Minibinder mutations against a Mycobacteriales head-tail adaptor protein

Target, the head-tail adaptor protein (possibly a single domain of it): MPRLLLRDSVTLKIGGGRDENDDPIPTQNVPVRAAVIPISGTEQAQRGRSTSLTTYRLVVADARIEQVTTVIWRTKTYTLEGLPMPYRVGGRHHHYEVLMSLGQG

Starting design, a 93-residue minibinder: SHEIRERLKRAFAKAVQKIIRAVDEGEEKGKIDLKEVEKLLEDLKKVFKEMVKNGMKETAVKNIRQFIDYLKRQGHPEVAQLVYEKFKDYLDQ

Predicted starting complex, target first:
Amino acid sequence: MPRLLLRDSVTLKIGGGRDENDDPIPTQNVPVRAAVIPISGTEQAQRGRSTSLTTYRLVVADARIEQVTTVIWRTKTYTLEGLPMPYRVGGRHHHYEVLMSLGQG
Amino acid sequence: SHEIRERLKRAFAKAVQKIIRAVDEGEEKGKIDLKEVEKLLEDLKKVFKEMVKNGMKETAVKNIRQFIDYLKRQGHPEVAQLVYEKFKDYLDQ
């Protein structure tokens, strides 16, 4: 298996919002290494998405990706689509993959 | 509300990760504890139902389909089948 190269940087927005007692949770902005990979136009069409190429596959090693629903990349806020899923290669590297896109409700 | 929906998304992801961890631990030991997986699936279904109640059915169903596909690709079709059976009433609509 080829080695994972994390040549990009994204910022995880951890926390925020309110807990069960309606108390605010502090927001932390955590920069992490990443790979940000455009998904192909064919894959986007199969998923029923616009061909604007605003959707990327995000790859990170940091498990805190499980705690967020948005990330910041190149000054823009992206929403995660679906679930960050962990992958292992030969039992060594543990990384997560998830789709992300511009556009929020 | 937006805050409730974000909380449910995180709770759903957390419930899925607990199942993945149990599967990974079982794979390392050579035997997946399917009783533990079933118990964790009950927890996941509770969050799923809350998502449905909060207008997030499409998101929740897509997440379950993603999870089933992930389990198959990771070599756990037996666990994928358990997930399918747990949620089939929503998946076959």
């Amino acid at each position: 298996m080829p080695r994972l190269l994390l040549r990009d940087s994204v910022t995880l927005k951890i926390g925020g919002g309110r807990d069960e007692n309606d108390d605010p949770i502090p927001t932390q902005n955590v920069p992490v290494r990443a790979a940000v990979i455009p998904i192909s136009g064919t894959e986007q069409a199969q998923r029923g998405r616009s061909t604007s190429l605003t959707t990327y596959r995000l790859v990170v090693a940091d498990a805190r990706i499980e705690q967020v629903t948005t990330v910041i990349w190149r000054t823009k806020t992206y929403t995660l689509e679906g679930l960050p899923m962990p992958y292992r290669v030969g039992g060594r590297h543990h990384h997560y993959e998830v789709l992300m896109s511009l556009g929020q409700g | 509300s937006h805050e409730i929906r974000e909380r449910l998304k995180r709770a759903f992801a957390k419930a899925v990760q607990k199942i993945i961890r149990a599967v990974d631990e079982g794979e390392e030991k050579g035997k997946i504890d399917l009783k533990e997986v079933e118990k964790l699936l009950e927890d996941l279904k509770k969050v799923f139902k809350e998502m449905v109640k909060n207008g997030m059915k499409e998101t929740a169903v897509k997440n379950i389909r993603q999870f089933i596909d992930y389990l198959k690709r990771q070599g756990h079709p037996e666990v994928a089948q358990l997930v399918y059976e747990k949620f089939k009433d929503y998946l076959d609509q």

The site includes the target's G17 and R18, the stretch from E66 to T69, and the loop and strand from G82 to Y87. The binder meets it with helices 1 and 3. All structures here are computed, and every verdict on binding is a prediction drawn from them, not a measurement. Each candidate carries mutations in the binder and is compared with the parent, the best design up to that point.

The first candidate is E3H+V16I, in helix 1. E3 lies against target G17 and R18 and hydrogen-bonds to the R18 backbone, while V16 rests on target L83. With E3H+V16I installed, the design is predicted to be a far inferior binder. No reliable pose emerges, so neither the loss of the acid nor the added bulk at position 16 can be singled out.

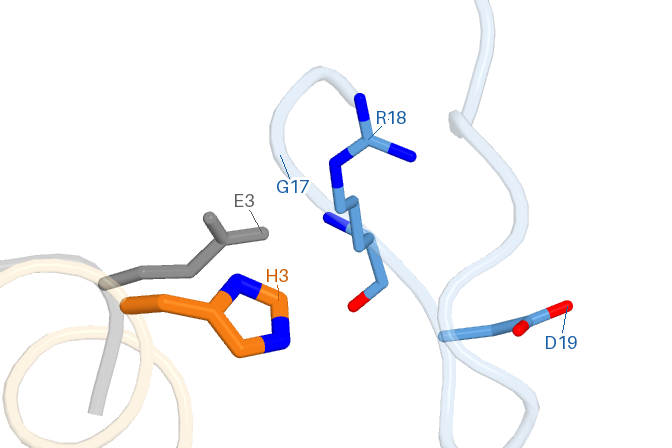
E3H laid onto the parent's pose near target G17, R18 and D19, with the old side chain gray, the new one orange and the target's residues blue. The close-ups each come from a single predicted structure, whose polar contacts are dashed; the text follows the consensus of the predictions, so the two can differ.

F67Q changes a helix 3 ring that sits against target M85. For predicted binding, F67Q is highly detrimental. The candidate has no dependable placement on the target. A polar amide is probably a poor substitute for phenylalanine beside the greasy methionine side chain.

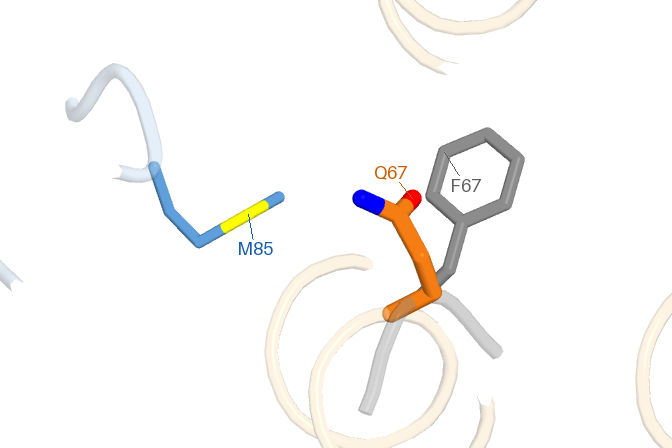
F67Q with target M85.

R7Q+Y70D touches both helices. R7 hydrogen-bonds to the backbone of target R18. Y70 covers target M85, P86 and Y87 and hydrogen-bonds to the P86 backbone. The mutant's predicted binding is greatly diminished, and its pose is uncertain. Replacing a large ring with a short acid on this nonpolar patch looks costly, although R7Q may contribute too.

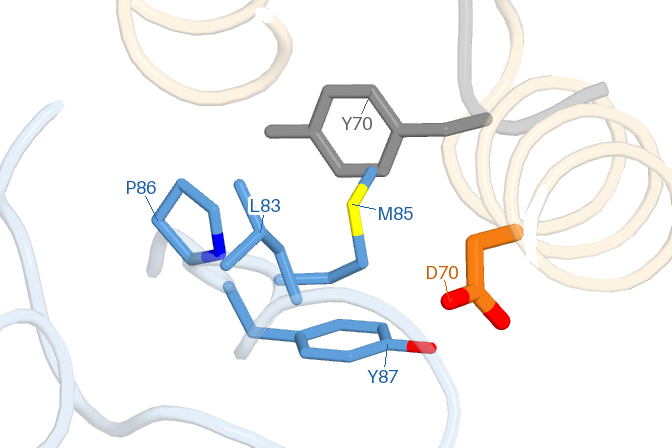
Y70D with target L83, M85, P86 and Y87.

I20W alters the helix 1 residue that leans on target P86. With tryptophan installed, the model expects a much poorer binder and cannot place it with confidence. The indole may be too large for the space that isoleucine fills beside the proline.

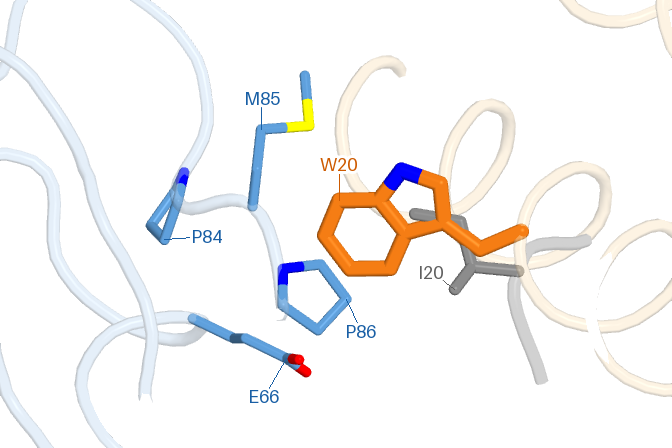
I20W with target E66, P84, M85 and P86.

E6Y+R10Q changes neighboring turns of helix 1. E6 contacts and hydrogen-bonds to target T69, and R10 lies against target Q67. The pair is predicted to be detrimental to binding. Y6 only grazes target G15, Q67 and T69, while Q10 hydrogen-bonds to the Q67 backbone. Binder E3 also loses touch with target G17, and binder Q17 gives up its hydrogen bond to the backbone of target P84. The new bond apparently fails to offset these losses, which cannot be divided between the two mutations.

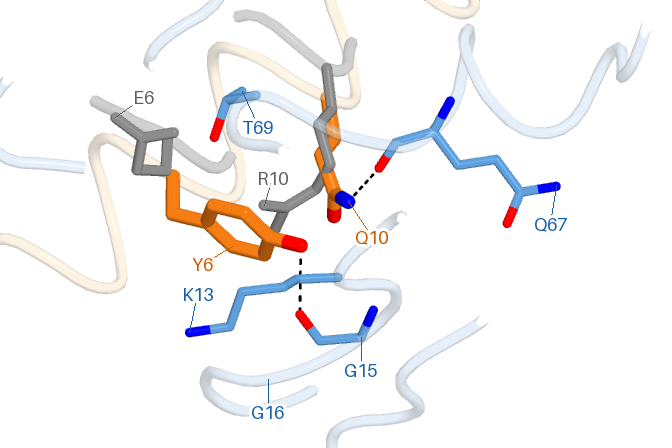
E6Y+R10Q with target K13, G15, G16, Q67 and T69.

E6D+Q17M shortens the acid that bonds to target T69 and replaces Q17, which touches target E66 and hydrogen-bonds to the P84 backbone. This mutant shows enhanced binding in the prediction and becomes the parent. D6 keeps both the contact and the hydrogen bond with T69. M17 forgoes the backbone bond and lies across target E66, P84 and P86. A flexible nonpolar chain plausibly suits the proline rings, though this candidate does not separate its effect from that of D6.

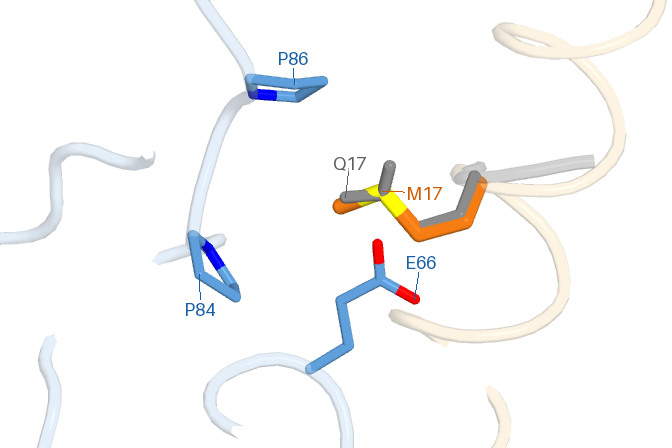
Q17M with target E66, P84 and P86.

D24A removes an acid farther along helix 1 that has no lasting contact with the target. With D24A installed, the design is expected to be a roughly equivalent binder, and the parent stays. Alanine makes no steady contact either, so the position seems to lie outside the interface.

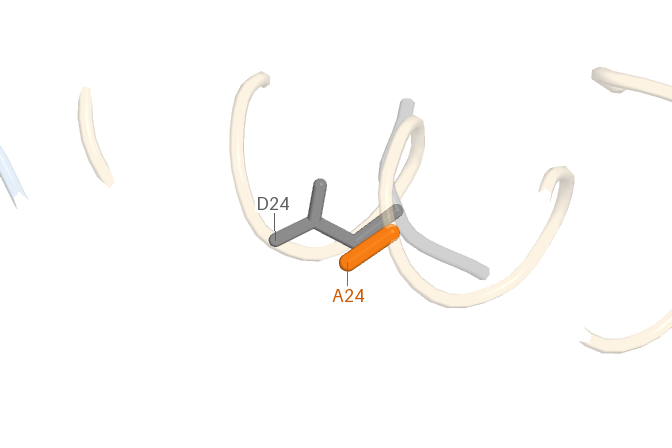
D24A, with no target residue near enough to be drawn.

Q66R changes the binder's helix 3 glutamine, which sits against the target's stretch around L83 and M85 and hydrogen-bonds to the L83 backbone. For modelled binding, Q66R is severely detrimental, leaving no trustworthy pose. Arginine can also donate hydrogen bonds, but it is likely too long, or too strongly charged, for a spot where a neutral amide fits.

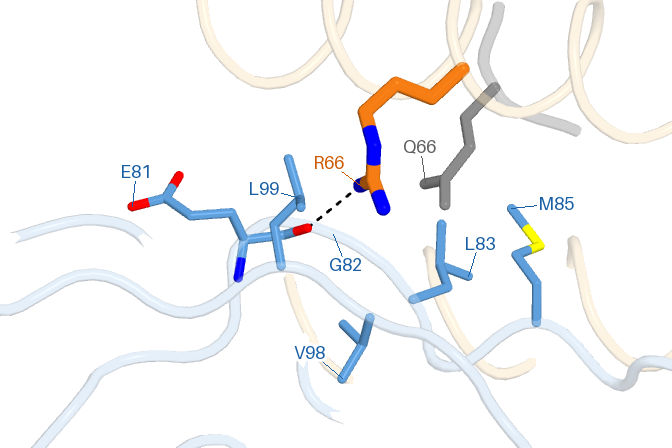
Q66R with target E81, G82, L83, M85, V98 and L99.

R10K swaps one basic residue for another where helix 1 lies against target Q67. The mutant's predicted binding is enhanced, and R10K is carried forward. K10 hydrogen-bonds to the backbone of target G15 and settles against T69. Since the charge is unchanged, the gain probably comes from shape, with the slimmer lysine placing its tip where the backbone can accept it.

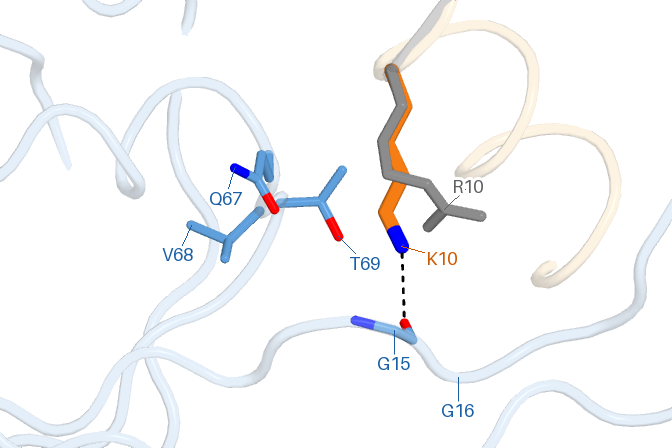
R10K with target G15, G16, Q67, V68 and T69.

R7K makes the same swap a turn earlier, where R7 now only brushes target R18. With R7K installed, the prediction is for a binder about equal to the parent, and the mutation is not kept. K7 does hydrogen-bond to the R18 backbone. A bond at the rim of the site may be worth little because it competes with water.

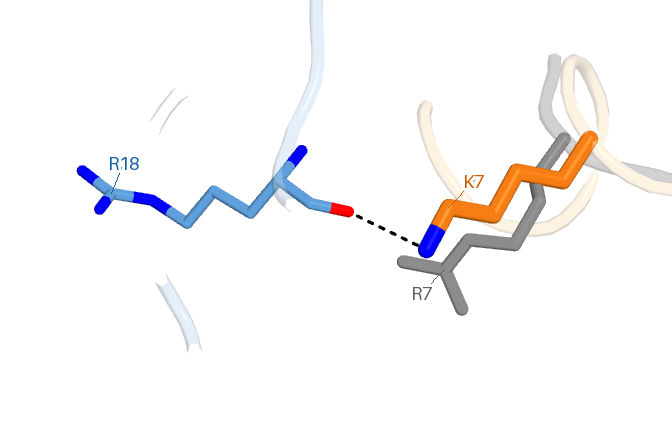
R7K with target R18.

K10D+Y70F reverses the charge of K10, which bonds to the backbone of target G15 and touches T69. It also takes the hydroxyl from Y70, which rests on target M85 and P86 and bonds to the P86 backbone. The combination is predicted to be very detrimental to binding.

The pose shifts. D10 has no steady contact, and F70 covers target M85, P86 and Y87 without the hydrogen bond. Binder D6 and K9 slip off target T69, and binder M17 leaves target E66. Binder A13 gains contact with target L83 and binder Q66 bonds to the backbone of target E81, but binder R73 ends up near the like charge of target R57. Each mutation removes a backbone anchor, and either loss or both could account for the slide.

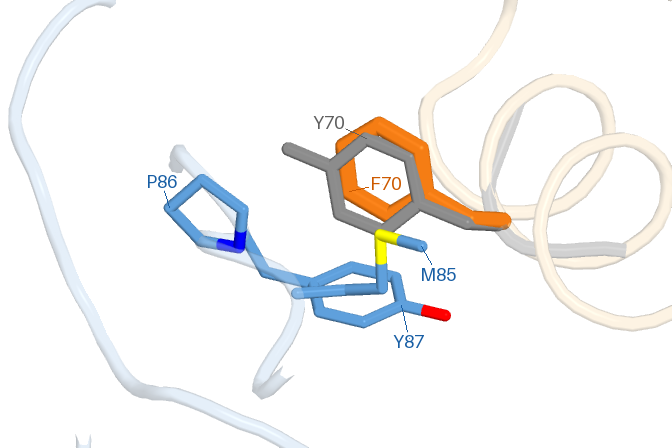
Y70F with target M85, P86 and Y87, the parent laid onto the candidate's pose.

R21V replaces a helix 1 arginine that forms a salt bridge with target E66 in the parent. The mutant's computed binding is sharply diminished. V21 makes no lasting contact, and binder M17 loses its hold on target P84. The salt bridge likely secures this end of the helix and helps keep the methionine seated.

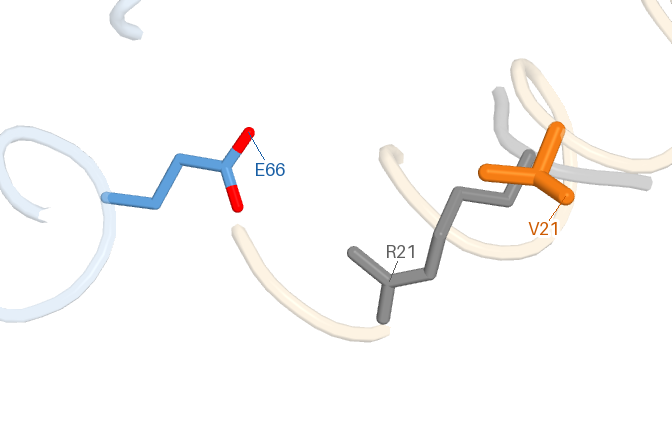
R21V with target E66.

A13H+I20L changes two helix 1 residues: A13 just skims target E66 and L83, and I20 rests on target P86. With both installed, the design is predicted to be a far weaker binder. H13 reaches target L83 and P84, L20 still meets P86, and binder Q66 picks up target G82. However, binder M17 leaves P84 and the salt bridge from binder R21 to target E66 breaks. The histidine ring may crowd out these neighbors, but an effect of the leucine cannot be excluded.

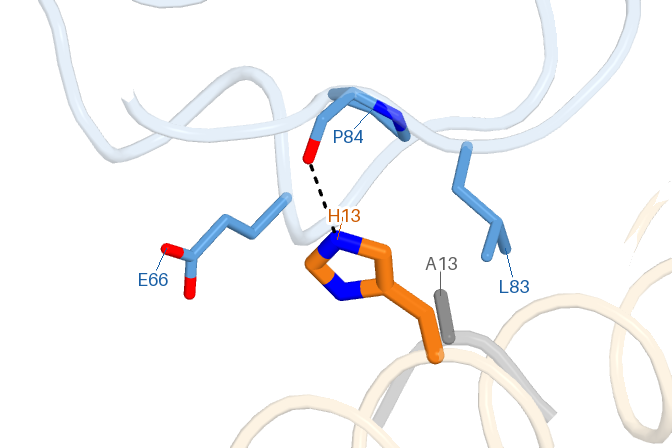
A13H with target E66, L83 and P84.

Y70Q replaces the helix 3 tyrosine that lies on target M85 and P86 and bonds to the P86 backbone. For predicted binding, Y70Q is strongly detrimental, and no convincing pose is found. Glutamine can donate a hydrogen bond but lacks the ring's reach and broad face. Together with the candidates carrying Y70D and Y70F, this suggests that tyrosine is hard to replace, though only Y70Q isolates the position.

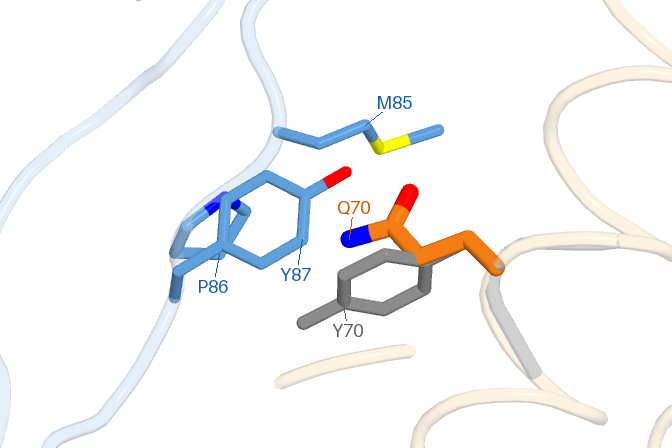
Y70Q laid onto the parent's pose beside target M85, P86 and Y87.

K9L+F67W changes K9 in helix 1, which touches target T69, and F67 in helix 3, which touches target M85. The mutant's expected binding is much diminished, with no reliable pose to inspect. Tryptophan may overfill the space at M85, or leucine may suit the polar surroundings of T69 poorly. The pair does not distinguish these explanations.

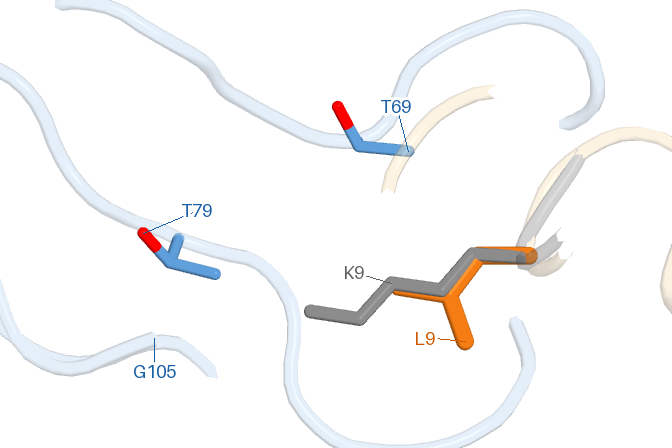
K9L laid onto the parent's pose near target T69, T79 and G105.

A13T enlarges the helix 1 alanine that makes only glancing contact with target E66 and L83. With A13T installed, the design is predicted to be a superior binder and takes over as the parent. T13 fits against target E66 and P84. Threonine seems to fill a small gap without the displacement of neighbors seen in A13H+I20L.

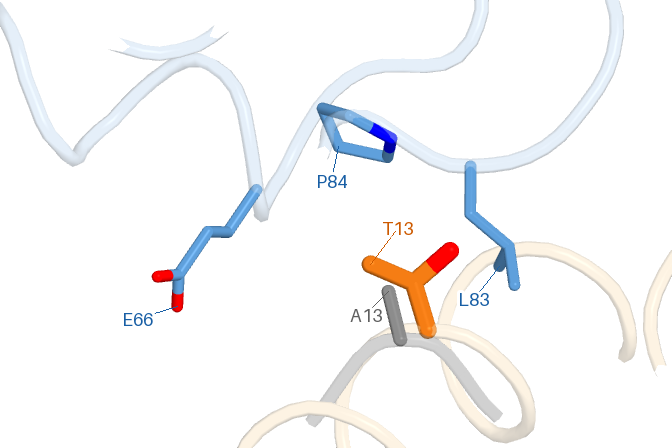
A13T with target E66, L83 and P84.

M17N puts a short amide in place of the methionine spanning target E66, P84 and P86. For modelled binding, M17N is detrimental. N17 touches and hydrogen-bonds to E66 but reaches neither proline. Binder K10 gains contact with target V68, while binder Q66 and F67 both come off target M85. Covering the prolines appears to be worth more than a polar bond here, in keeping with the earlier gain from E6D+Q17M.

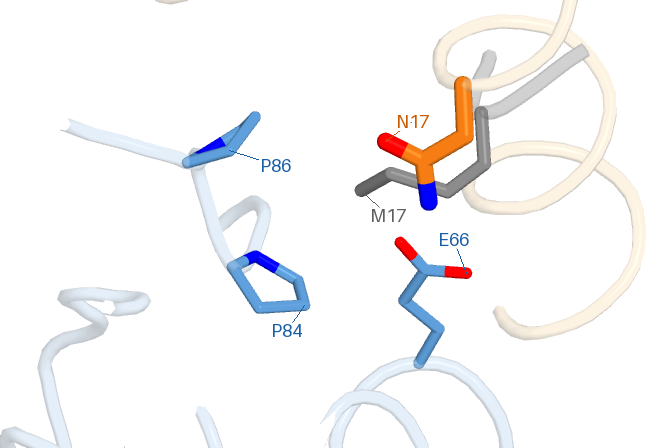
M17N with target E66, P84 and P86.

K10H replaces the lysine that bonds to the backbone of target G15 and lies along target Q67 and T69. The mutant's predicted binding is diminished. H10 keeps only the Q67 contact, much like the original arginine. The shorter, mostly uncharged histidine presumably cannot present a donor to G15 as lysine does.

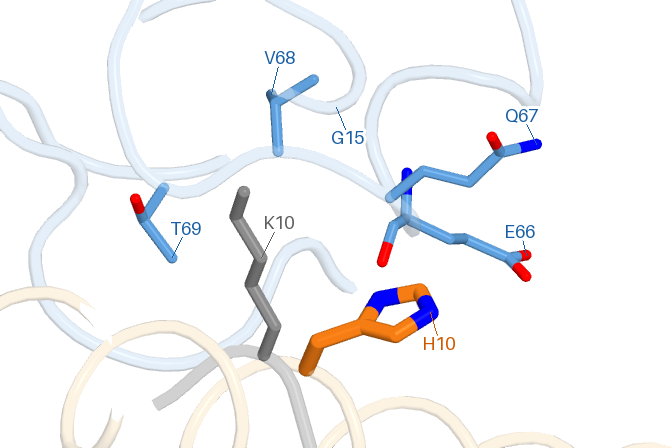
K10H with target G15, E66, Q67, V68 and T69.

The best design overall is the A13T candidate, which carries E6D+R10K+A13T+Q17M. Its modelled interface is confident, and it is predicted to bind far better than the starting design.

Final design: SHEIRDRLKKAFTKAVMKIIRAVDEGEEKGKIDLKEVEKLLEDLKKVFKEMVKNGMKETAVKNIRQFIDYLKRQGHPEVAQLVYEKFKDYLDQ

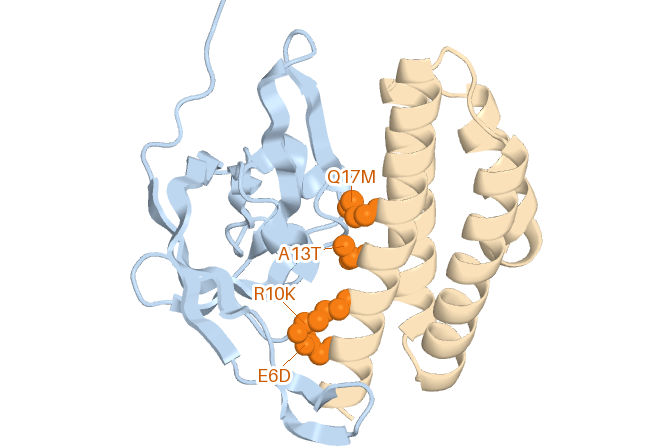
The whole final complex, with the target pale blue, the binder pale orange and the side chains that differ from the start as orange spheres.

Against the target's largely nonpolar stretch from L83 to Y87, the predictions favor close-fitting side chains. Binder F12, V16 and N63 meet target L83, F67 meets M85, and I20 meets P86. Position 13 does well with a small threonine, and position 17 with a flexible methionine that covers both prolines. Binder Q66 and Y70 combine packing with hydrogen bonds to the backbone of target L83 and P86, so the preference is for a neutral amide at 66 and tyrosine at 70.

On the polar side, the predictions favor binder R21 paired with target E66, and lysine at position 10 to reach the backbone of target G15. An acid at position 6 holds target T69, alongside binder K9, which also bonds to the backbone of target G105 in the final model. The swaps tried at binder positions 7 and 24 make little predicted difference on their own. Binder K62 sits near the like charge of target R49, a possible liability that is untested.

The changes to avoid, by these predictions, are polar replacements at binder positions 17 and 67, glutamine at 70, tryptophan at 20, arginine at 66, histidine at 10 and loss of the charge at 21. An added contact is unlikely to help if it costs the packing on the target's prolines, the salt bridge or a backbone anchor.